# Nanobody contacts with a YhcH/YjgK/YiaL family protein

A strand glutamine, able to both donate and accept hydrogen bonds, marks this site on a YhcH/YjgK/YiaL family protein from Bacteroidota. Every structure and every statement about binding here comes from computation, not measurement.

Target sequence: MVIDKIENYRLYSKLTKRLAKGFEFITETDLVTIESGKHQIDNDDVFAIVQEYDTKEEKDCVLEGHHKYIDIQYVIQGVELMGFTPLTNQLVVEENLEKDYTFYNGETSMLRVEEGMFTIFFPEDLHRPSVKAGEISKVKKVVVKVKI

Starting nanobody: EVQLVESGGGLVQPGGSLRLSCAASGRTLSYYAFAWFRQAPGQEREFVAGISWSNGDTLYADSVRGRFTNSRDNSKNTLYLQMNSLRAEDTAVYYCAAVPSRFFDPAVIQDFVDYWGQGTLVTVSS

Structure prediction before any mutation:
Amino acid sequence: MVIDKIENYRLYSKLTKRLAKGFEFITETDLVTIESGKHQIDNDDVFAIVQEYDTKEEKDCVLEGHHKYIDIQYVIQGVELMGFTPLTNQLVVEENLEKDYTFYNGETSMLRVEEGMFTIFFPEDLHRPSVKAGEISKVKKVVVKVKI
Amino acid sequence: EVQLVESGGGLVQPGGSLRLSCAASGRTLSYYAFAWFRQAPGQEREFVAGISWSNGDTLYADSVRGRFTNSRDNSKNTLYLQMNSLRAEDTAVYYCAAVPSRFFDPAVIQDFVDYWGQGTLVTVSS
Repeated sequence: MVIDKIENYRLYSKLTKRLAKGFEFITETDLVTIESGKHQIDNDDVFAIVQEYDTKEEKDCVLEGHHKYIDIQYVIQGVELMGFTPLTNQLVVEENLEKDYTFYNGETSMLRVEEGMFTIFFPEDLHRPSVKAGEISKVKKVVVKVKI
Repeated sequence: EVQLVESGGGLVQPGGSLRLSCAASGRTLSYYAFAWFRQAPGQEREFVAGISWSNGDTLYADSVRGRFTNSRDNSKNTLYLQMNSLRAEDTAVYYCAAVPSRFFDPAVIQDFVDYWGQGTLVTVSS
């Protein structure tokens, strides 16, 4: 799992060519004005999901993981907490291999992710995003899905 | 998984009302948001209304705002769409849908539906 400020992205973009494409999208796109929705970067190998939403209580947020894709989650505007825990023995609640998500039960450590910061969640990084940081507030976020 | 069964469709005159129901079943309902979509003949499915299972937040398409009310009864695992002031352009097959709760957002919800019901026909005709 990675949490860092966007200025340090080059340390992580060297890991794979597809991660580099994901960070290129984040750093070269006008994200403040980008429309919400799905954006293709490299067919199904690299794509972005842009959303605007209010943060939620932790109990209303889902703990999830992905087998086929890495998440780069970049906070464009606002702040949220993201729960994190490594995959170990957590109870699998539901799995959809075709859609590449698995829901889990488990405790997490909370990460404060502010505007201009990103996380990278690899397949064994279980995450609970969109949790309120103090008060419920509006967030604009991009999630870049990067195929392994 | 999630299974969805719609009911309550039928023939109604313009200005009339109908209430659609969606019976949801499965062990993982709390991991989903739920939505109504509709499809008129020769057209693509379009989002109508959505409701979050966990907190009851609602979304509405602009074309139905103020006329349709989405609600849920978690004790019966049932979703409702109250449709008032019906118009001829509301004629469609209405589908109940389940989407992972993180995609409860009008901009993306149609791209991430995991489960569909079979649909129920609503005809608005004089």

Numbering runs sequentially along each chain, without an antibody scheme. The binder's CDR3 loop covers that glutamine, target Gln51, and reaches target Ser36, Ile49, Glu64 and Tyr101. CDR1 lies against target Val93, Glu94 and Phe103, while CDR2 meets target Asp60. Each candidate is made from and compared with the baseline, the best design so far.

## The middle of CDR3

The first candidate combines A33S, R102S and F103L and is predicted to bind better. Binder Ser102 trades arginine's salt bridge with target Glu64 for a hydrogen bond and keeps its backbone bond to target Gln51. Binder Leu103 only grazes target Ile49, where phenylalanine packed, and position 33 makes no lasting contact either way.

Nearby, binder Phe104 gains a backbone hydrogen bond to target Gln51, and binder Asp105 bonds to target Ser36. Smaller side chains may let the loop settle, though no replacement can be credited alone. All three enter the baseline.

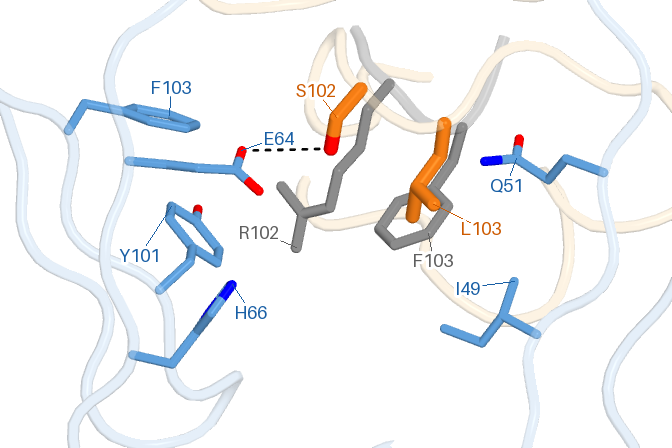
R102S and F103L near target Ile49, Gln51 and Glu64, with old side chains gray, new ones orange and target residues blue. Here and below, any dashes link polar atoms that lie close in one sampled model; the text follows the consensus of the predictions, so the two can differ.

## CDR2

With N55G, predicted binding is far worse. Binder Asn55 only brushes target Lys56 and Asp60, and glycine has no steady partner. Farther off, binder Tyr32 and Asp114 lose hydrogen bonds to target Tyr101, although Asp114 gains one to target Asn96. A more flexible CDR2 may unsettle the other loops. Asparagine stays.

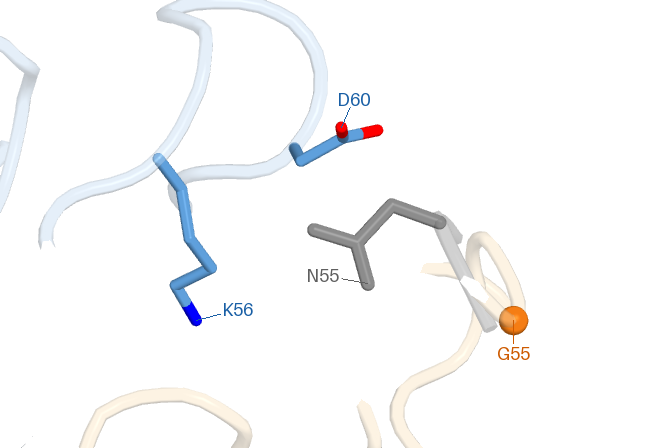
N55G beside target Lys56 and Asp60.

## Contacts along CDR1 and CDR3

The candidate carrying F112Y and Y115F is predicted to bind far worse and is dropped. In the baseline, binder Phe112 rests on target Ile49, and binder Tyr115 hydrogen-bonds to target Glu94. The pair adds a hydroxyl at a hydrophobic contact and removes one at a polar contact. Either could matter, but the complex cannot be modelled reliably.

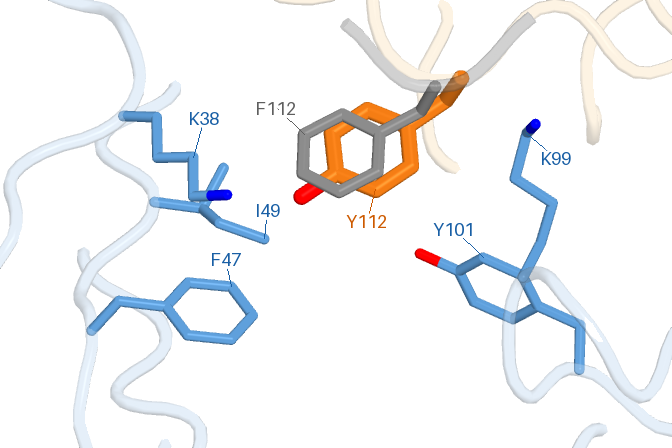
F112Y among target Lys38, Phe47 and Ile49.

Pairing Y31E with F112V also makes predicted binding much worse. Binder Tyr31 normally covers target Val62, Val93 and Phe103 and bonds to target Asn105. Glutamate would bring charge to that nonpolar patch, while valine at 112 has less reach toward target Ile49. Without a trustworthy pose these remain inferences, and neither replacement is kept.

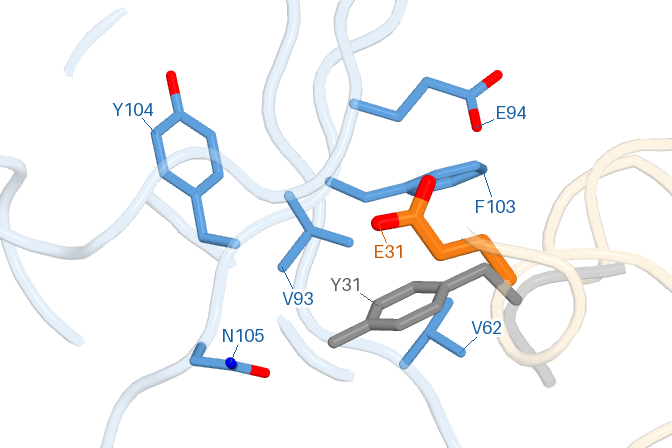
Y31E laid onto the earlier pose, near target Val62, Val93 and Phe103.

T28Q, Y31W and S54T together are expected to bind far worse, so the baseline stands. Binder Thr28 and Ser54 hydrogen-bond to target Glu94 and Asp60 respectively, flanking the Tyr31 contact. All three replacements add bulk and might crowd the surface, but their placement is uncertain.

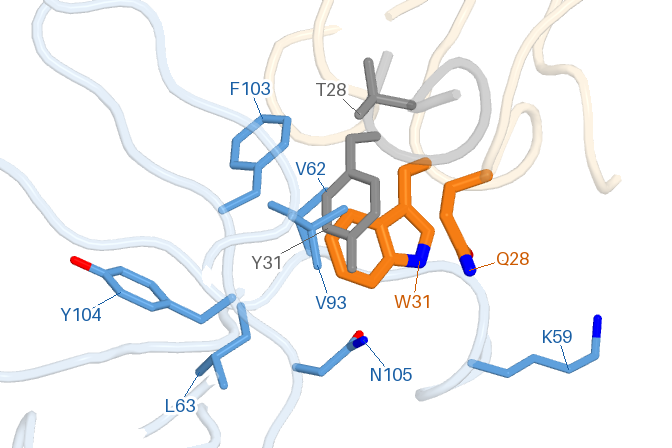
Y31W and T28Q with target Val62, Val93, Phe103 and Asn105.

For S101M with S102T, the prediction is much worse binding, and both are set aside. Binder Ser101 lightly touches target Lys56 and Val62, beside the bonds from binder Ser102 to target Gln51 and Glu64. A long methionine or a branched threonine could disturb this stretch; no dependable structure shows which.

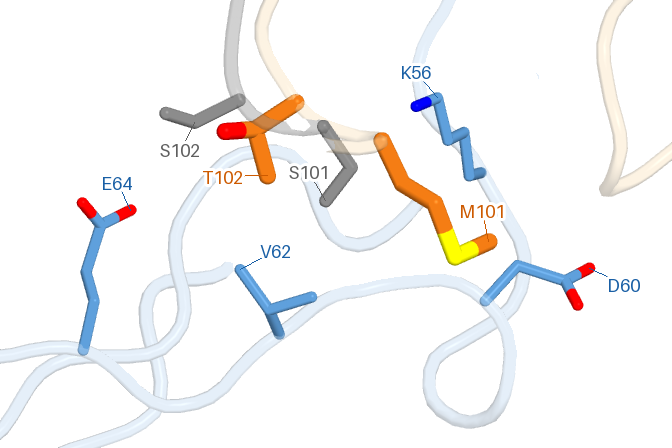
S101M and S102T near target Lys56, Val62 and Glu64.

A candidate with Y31W, V108A and Y115Q is predicted to bind far worse and is discarded. It enlarges binder Tyr31, trims binder Val108 where it meets target Gly37, Ile49 and Gln51, and replaces a hydrogen-bond partner of target Glu94. Its pose is unresolved. Both Trp31 candidates fare poorly, but neither isolates tryptophan.

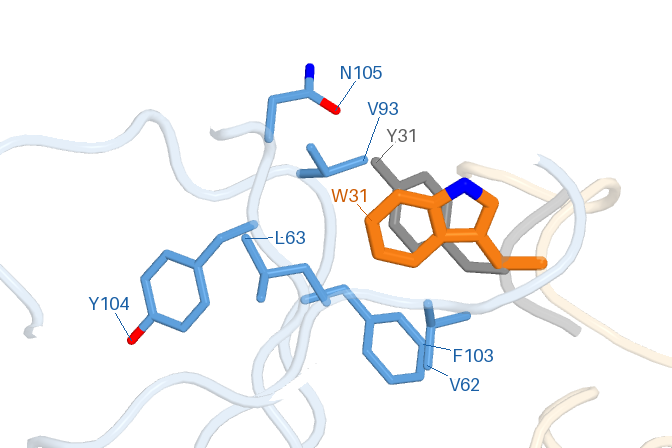
Y31W beside target Val62, Val93 and Phe103.

Modelled binding is far worse with P100K, F104L and D105S, and none is retained. Binder Pro100 lies against target Tyr101 and Phe103, a place that may suit a compact ring more than a charged chain. Binder Phe104 and Asp105 hold the hydrogen bonds to target Gln51, Ser36 and the Glu52 backbone. Serine may be too short for aspartate's role, though the new contacts cannot be assigned.

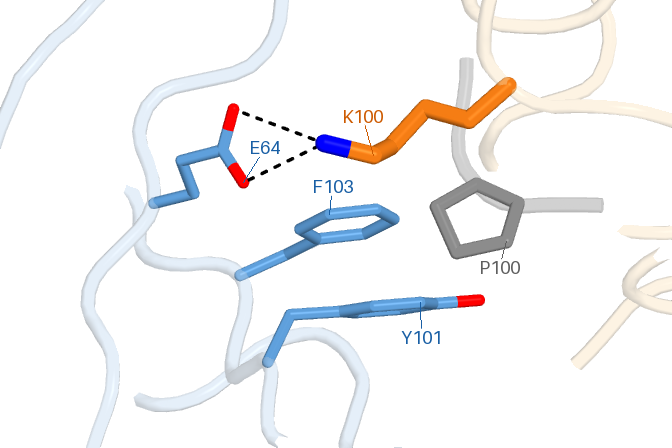
P100K with target Glu64, Tyr101 and Phe103.

T28S and A107G leave predicted binding about the same. Binder Ser28 keeps threonine's hydrogen bond to target Glu94 without its packing, and binder Gly107 only skims target Ser36, where alanine rested. Both methyl groups appear dispensable, but the baseline is unchanged.

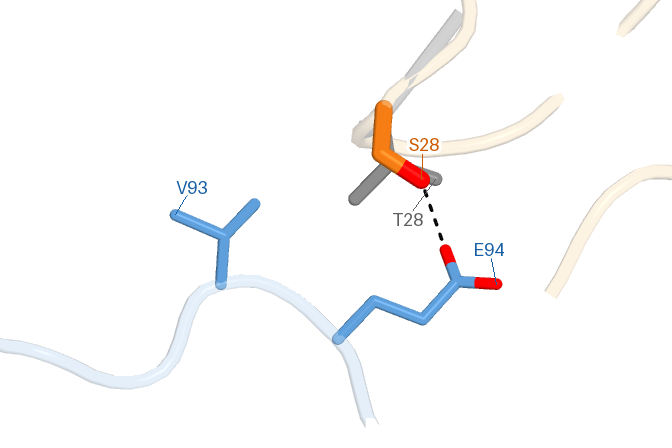
T28S beside target Val93 and Glu94.

The combination of S102D, F104H and F112W is predicted to bind much worse and is not adopted. Aspartate at binder 102 would face its former partner, target Glu64, with a like charge. Histidine alters a residue whose backbone bonds to target Gln51, and tryptophan adds bulk at target Ile49. Repulsion is plausible, but no reliable pose separates these effects.

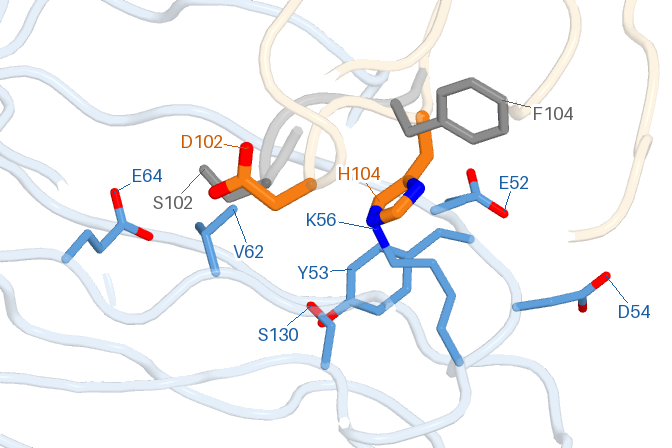
S102D and F104H near target Tyr53, Lys56 and Glu64.

V99A with A107N gives better predicted binding. Binder Asn107 preserves alanine's packing against target Ser36 and adds a hydrogen bond, a natural pairing of amide and serine. Position 99 has no persistent target contact before or after, while binder Asp111 now meets target Lys38. The new bond may explain the gain, although the replacements are not tested separately. Both join the baseline.

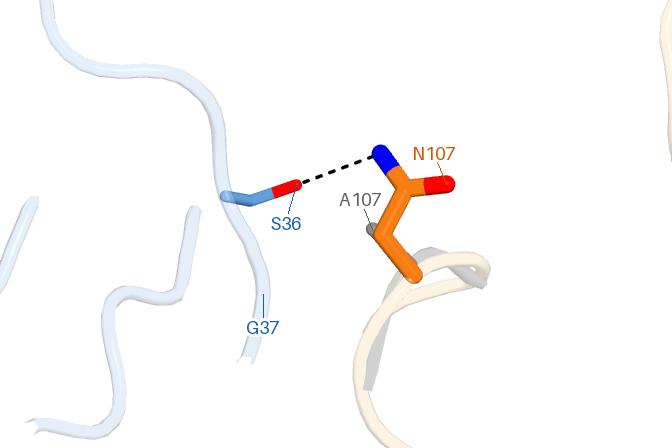
A107N beside target Ser36 and Gly37.

On its own, S102T makes little difference to predicted binding. Binder Thr102 retains the backbone bond to target Gln51 and exchanges the hydrogen bond to target Glu64 for contact with target Pro129. Binder Pro100 loses its packing against target Phe103. This tolerance points toward methionine in the earlier S101M and S102T pair, though the baseline has since changed. Serine remains.

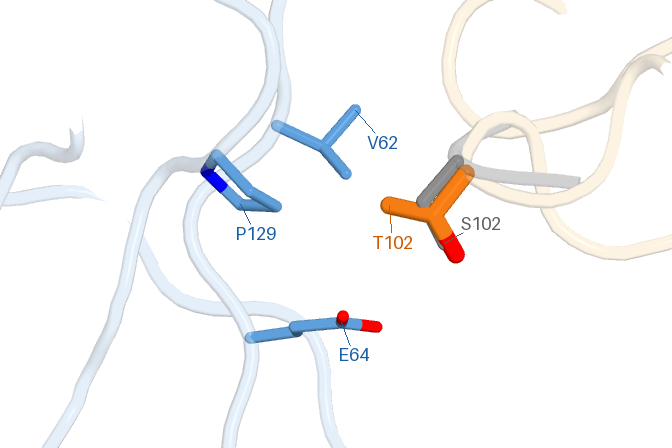
S102T with target Val62, Glu64 and Pro129.

The candidate with L103K, F104S and D114E is predicted to bind worse and is left behind. Binder Lys103 packs against target Ile49, which leucine hardly reached, and binder Ser104 keeps the backbone bond to target Gln51. Binder Glu114 retains aspartate's current bond to target Asn96 and adds one to target Tyr101, but approaches the negative target Glu94. That repulsion, plus lost packing against target Lys38 and Phe47, may outweigh the added contacts.

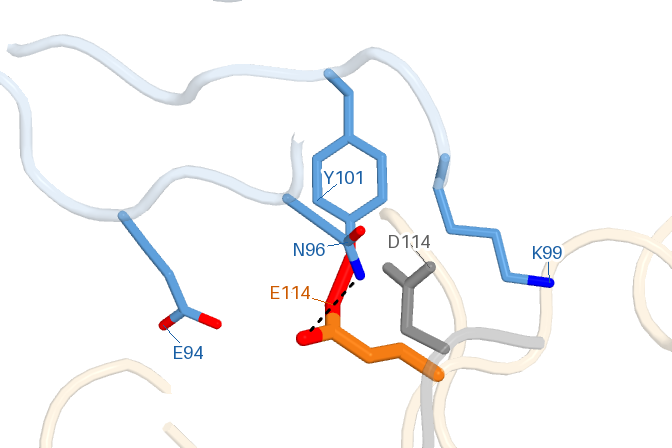
D114E among target Glu94, Asn96 and Tyr101.

With S101G and D105E, expected binding is far worse, and the baseline holds. Glycine may loosen the loop near target Lys56 and Val62. Glutamate keeps the charge of binder Asp105, but its extra length could misalign the bonds to target Ser36 and the Glu52 backbone. The model is too uncertain to confirm either idea.

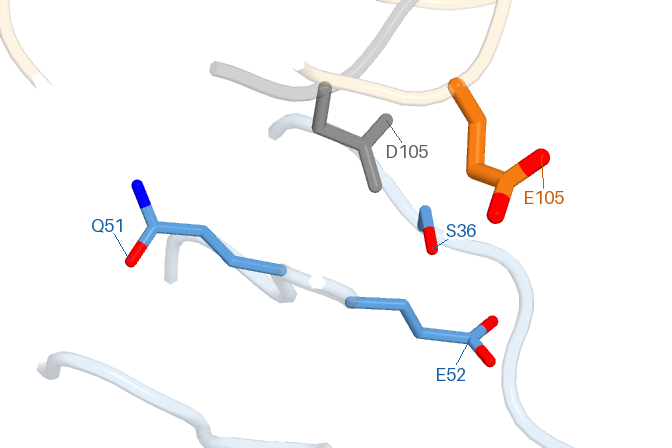
D105E near target Ser36, Gln51 and Glu52.

The single replacement D114A is predicted to bind better. Binder Ala114 gives up the hydrogen bond to target Asn96 and settles against target Tyr101, which also gains packing from binder Tyr32. A small, neutral side chain probably suits this aromatic surface near target Glu94, consistent with the poorer Glu114 candidate. Alanine passes into the baseline.

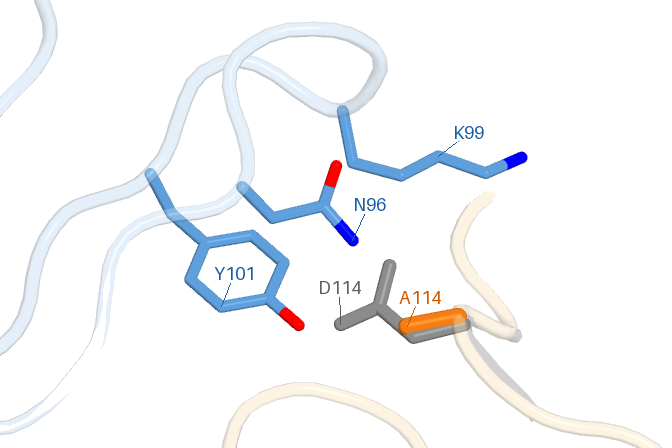
D114A with target Asn96, Lys99 and Tyr101.

Together, Y32L, F104P and D111H make predicted binding much worse and are rejected. Leucine cannot reproduce the hydrogen bonds from binder Tyr32 to target Glu94 and Tyr101. Proline removes the backbone NH at a position bonded to target Gln51, and histidine removes a negative charge beside target Lys38. Any of these could contribute, and no credible pose emerges.

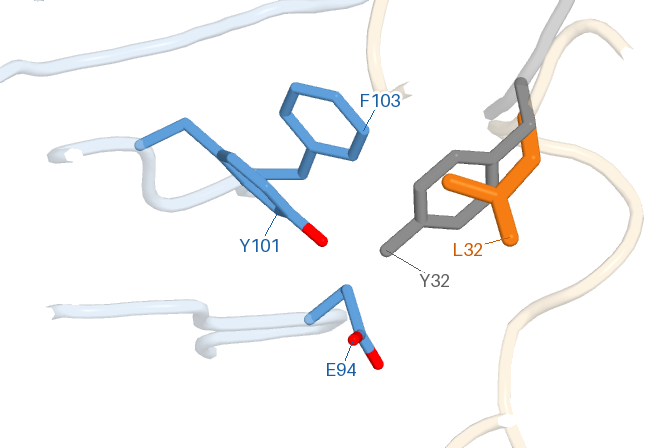
Y32L beside target Glu94, Tyr101 and Phe103.

A candidate bearing P100Y, L103I and D105R is predicted to bind far worse and is not carried forward. Binder Tyr100 adds a hydrogen bond to target Glu64, and binder Ile103 lies against target Gln51, but the pose moves. Binder Arg105 touches target Ser36 without either of aspartate's hydrogen bonds. The bonds from binder Tyr31 to target Asn105 and from binder Ser102 to target Gln51 also disappear. The larger side chains may displace the wider network.

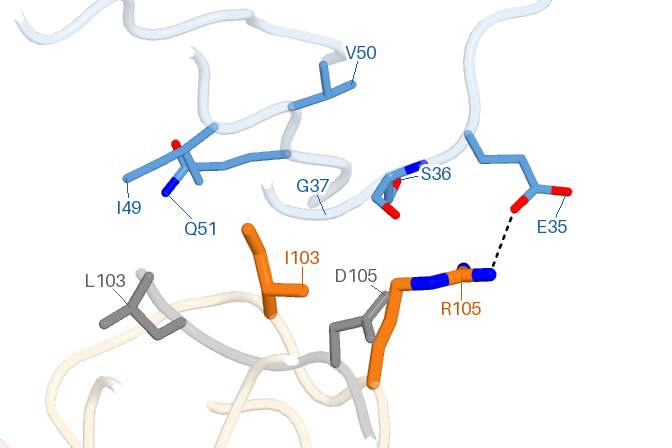
D105R and L103I near target Ser36, Ile49 and Gln51, with the old binder laid onto the new pose.

## The whole interface

The best design carries A33S, V99A, R102S, F103L, A107N and D114A, and is predicted to bind far better than the starting nanobody, with a confidently modelled interface.

Final sequence: EVQLVESGGGLVQPGGSLRLSCAASGRTLSYYSFAWFRQAPGQEREFVAGISWSNGDTLYADSVRGRFTNSRDNSKNTLYLQMNSLRAEDTAVYYCAAAPSSLFDPNVIQDFVAYWGQGTLVTVSS

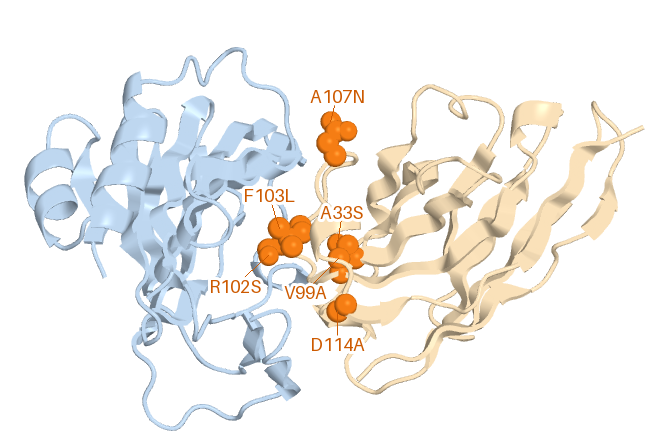
The final complex, with the target pale blue, the binder pale orange and changed side chains as orange spheres.

The predictions favor a CDR3 whose backbone bonds to target Gln51 at binder positions 102 and 104. Around it, they favor a small hydroxyl side chain at 102, with binder Asp105 and Asn107 bonding to target Ser36. Binder Val108 and Phe112 supply hydrophobic cover for target Ile49.

Across target Glu94, Tyr101 and Phe103, the favored binder keeps Tyr31, Tyr32, Pro100 and Tyr115, threonine or serine at 28, and a small nonpolar residue at 114. Binder Asn55 is worth keeping despite its sparse contacts.

The predictions argue against glycine at 55, acidic groups near target Glu64 or Glu94, and large additions of bulk at established contacts. Only N55G, S102T and D114A are tested alone, so the other preferences are more tentative.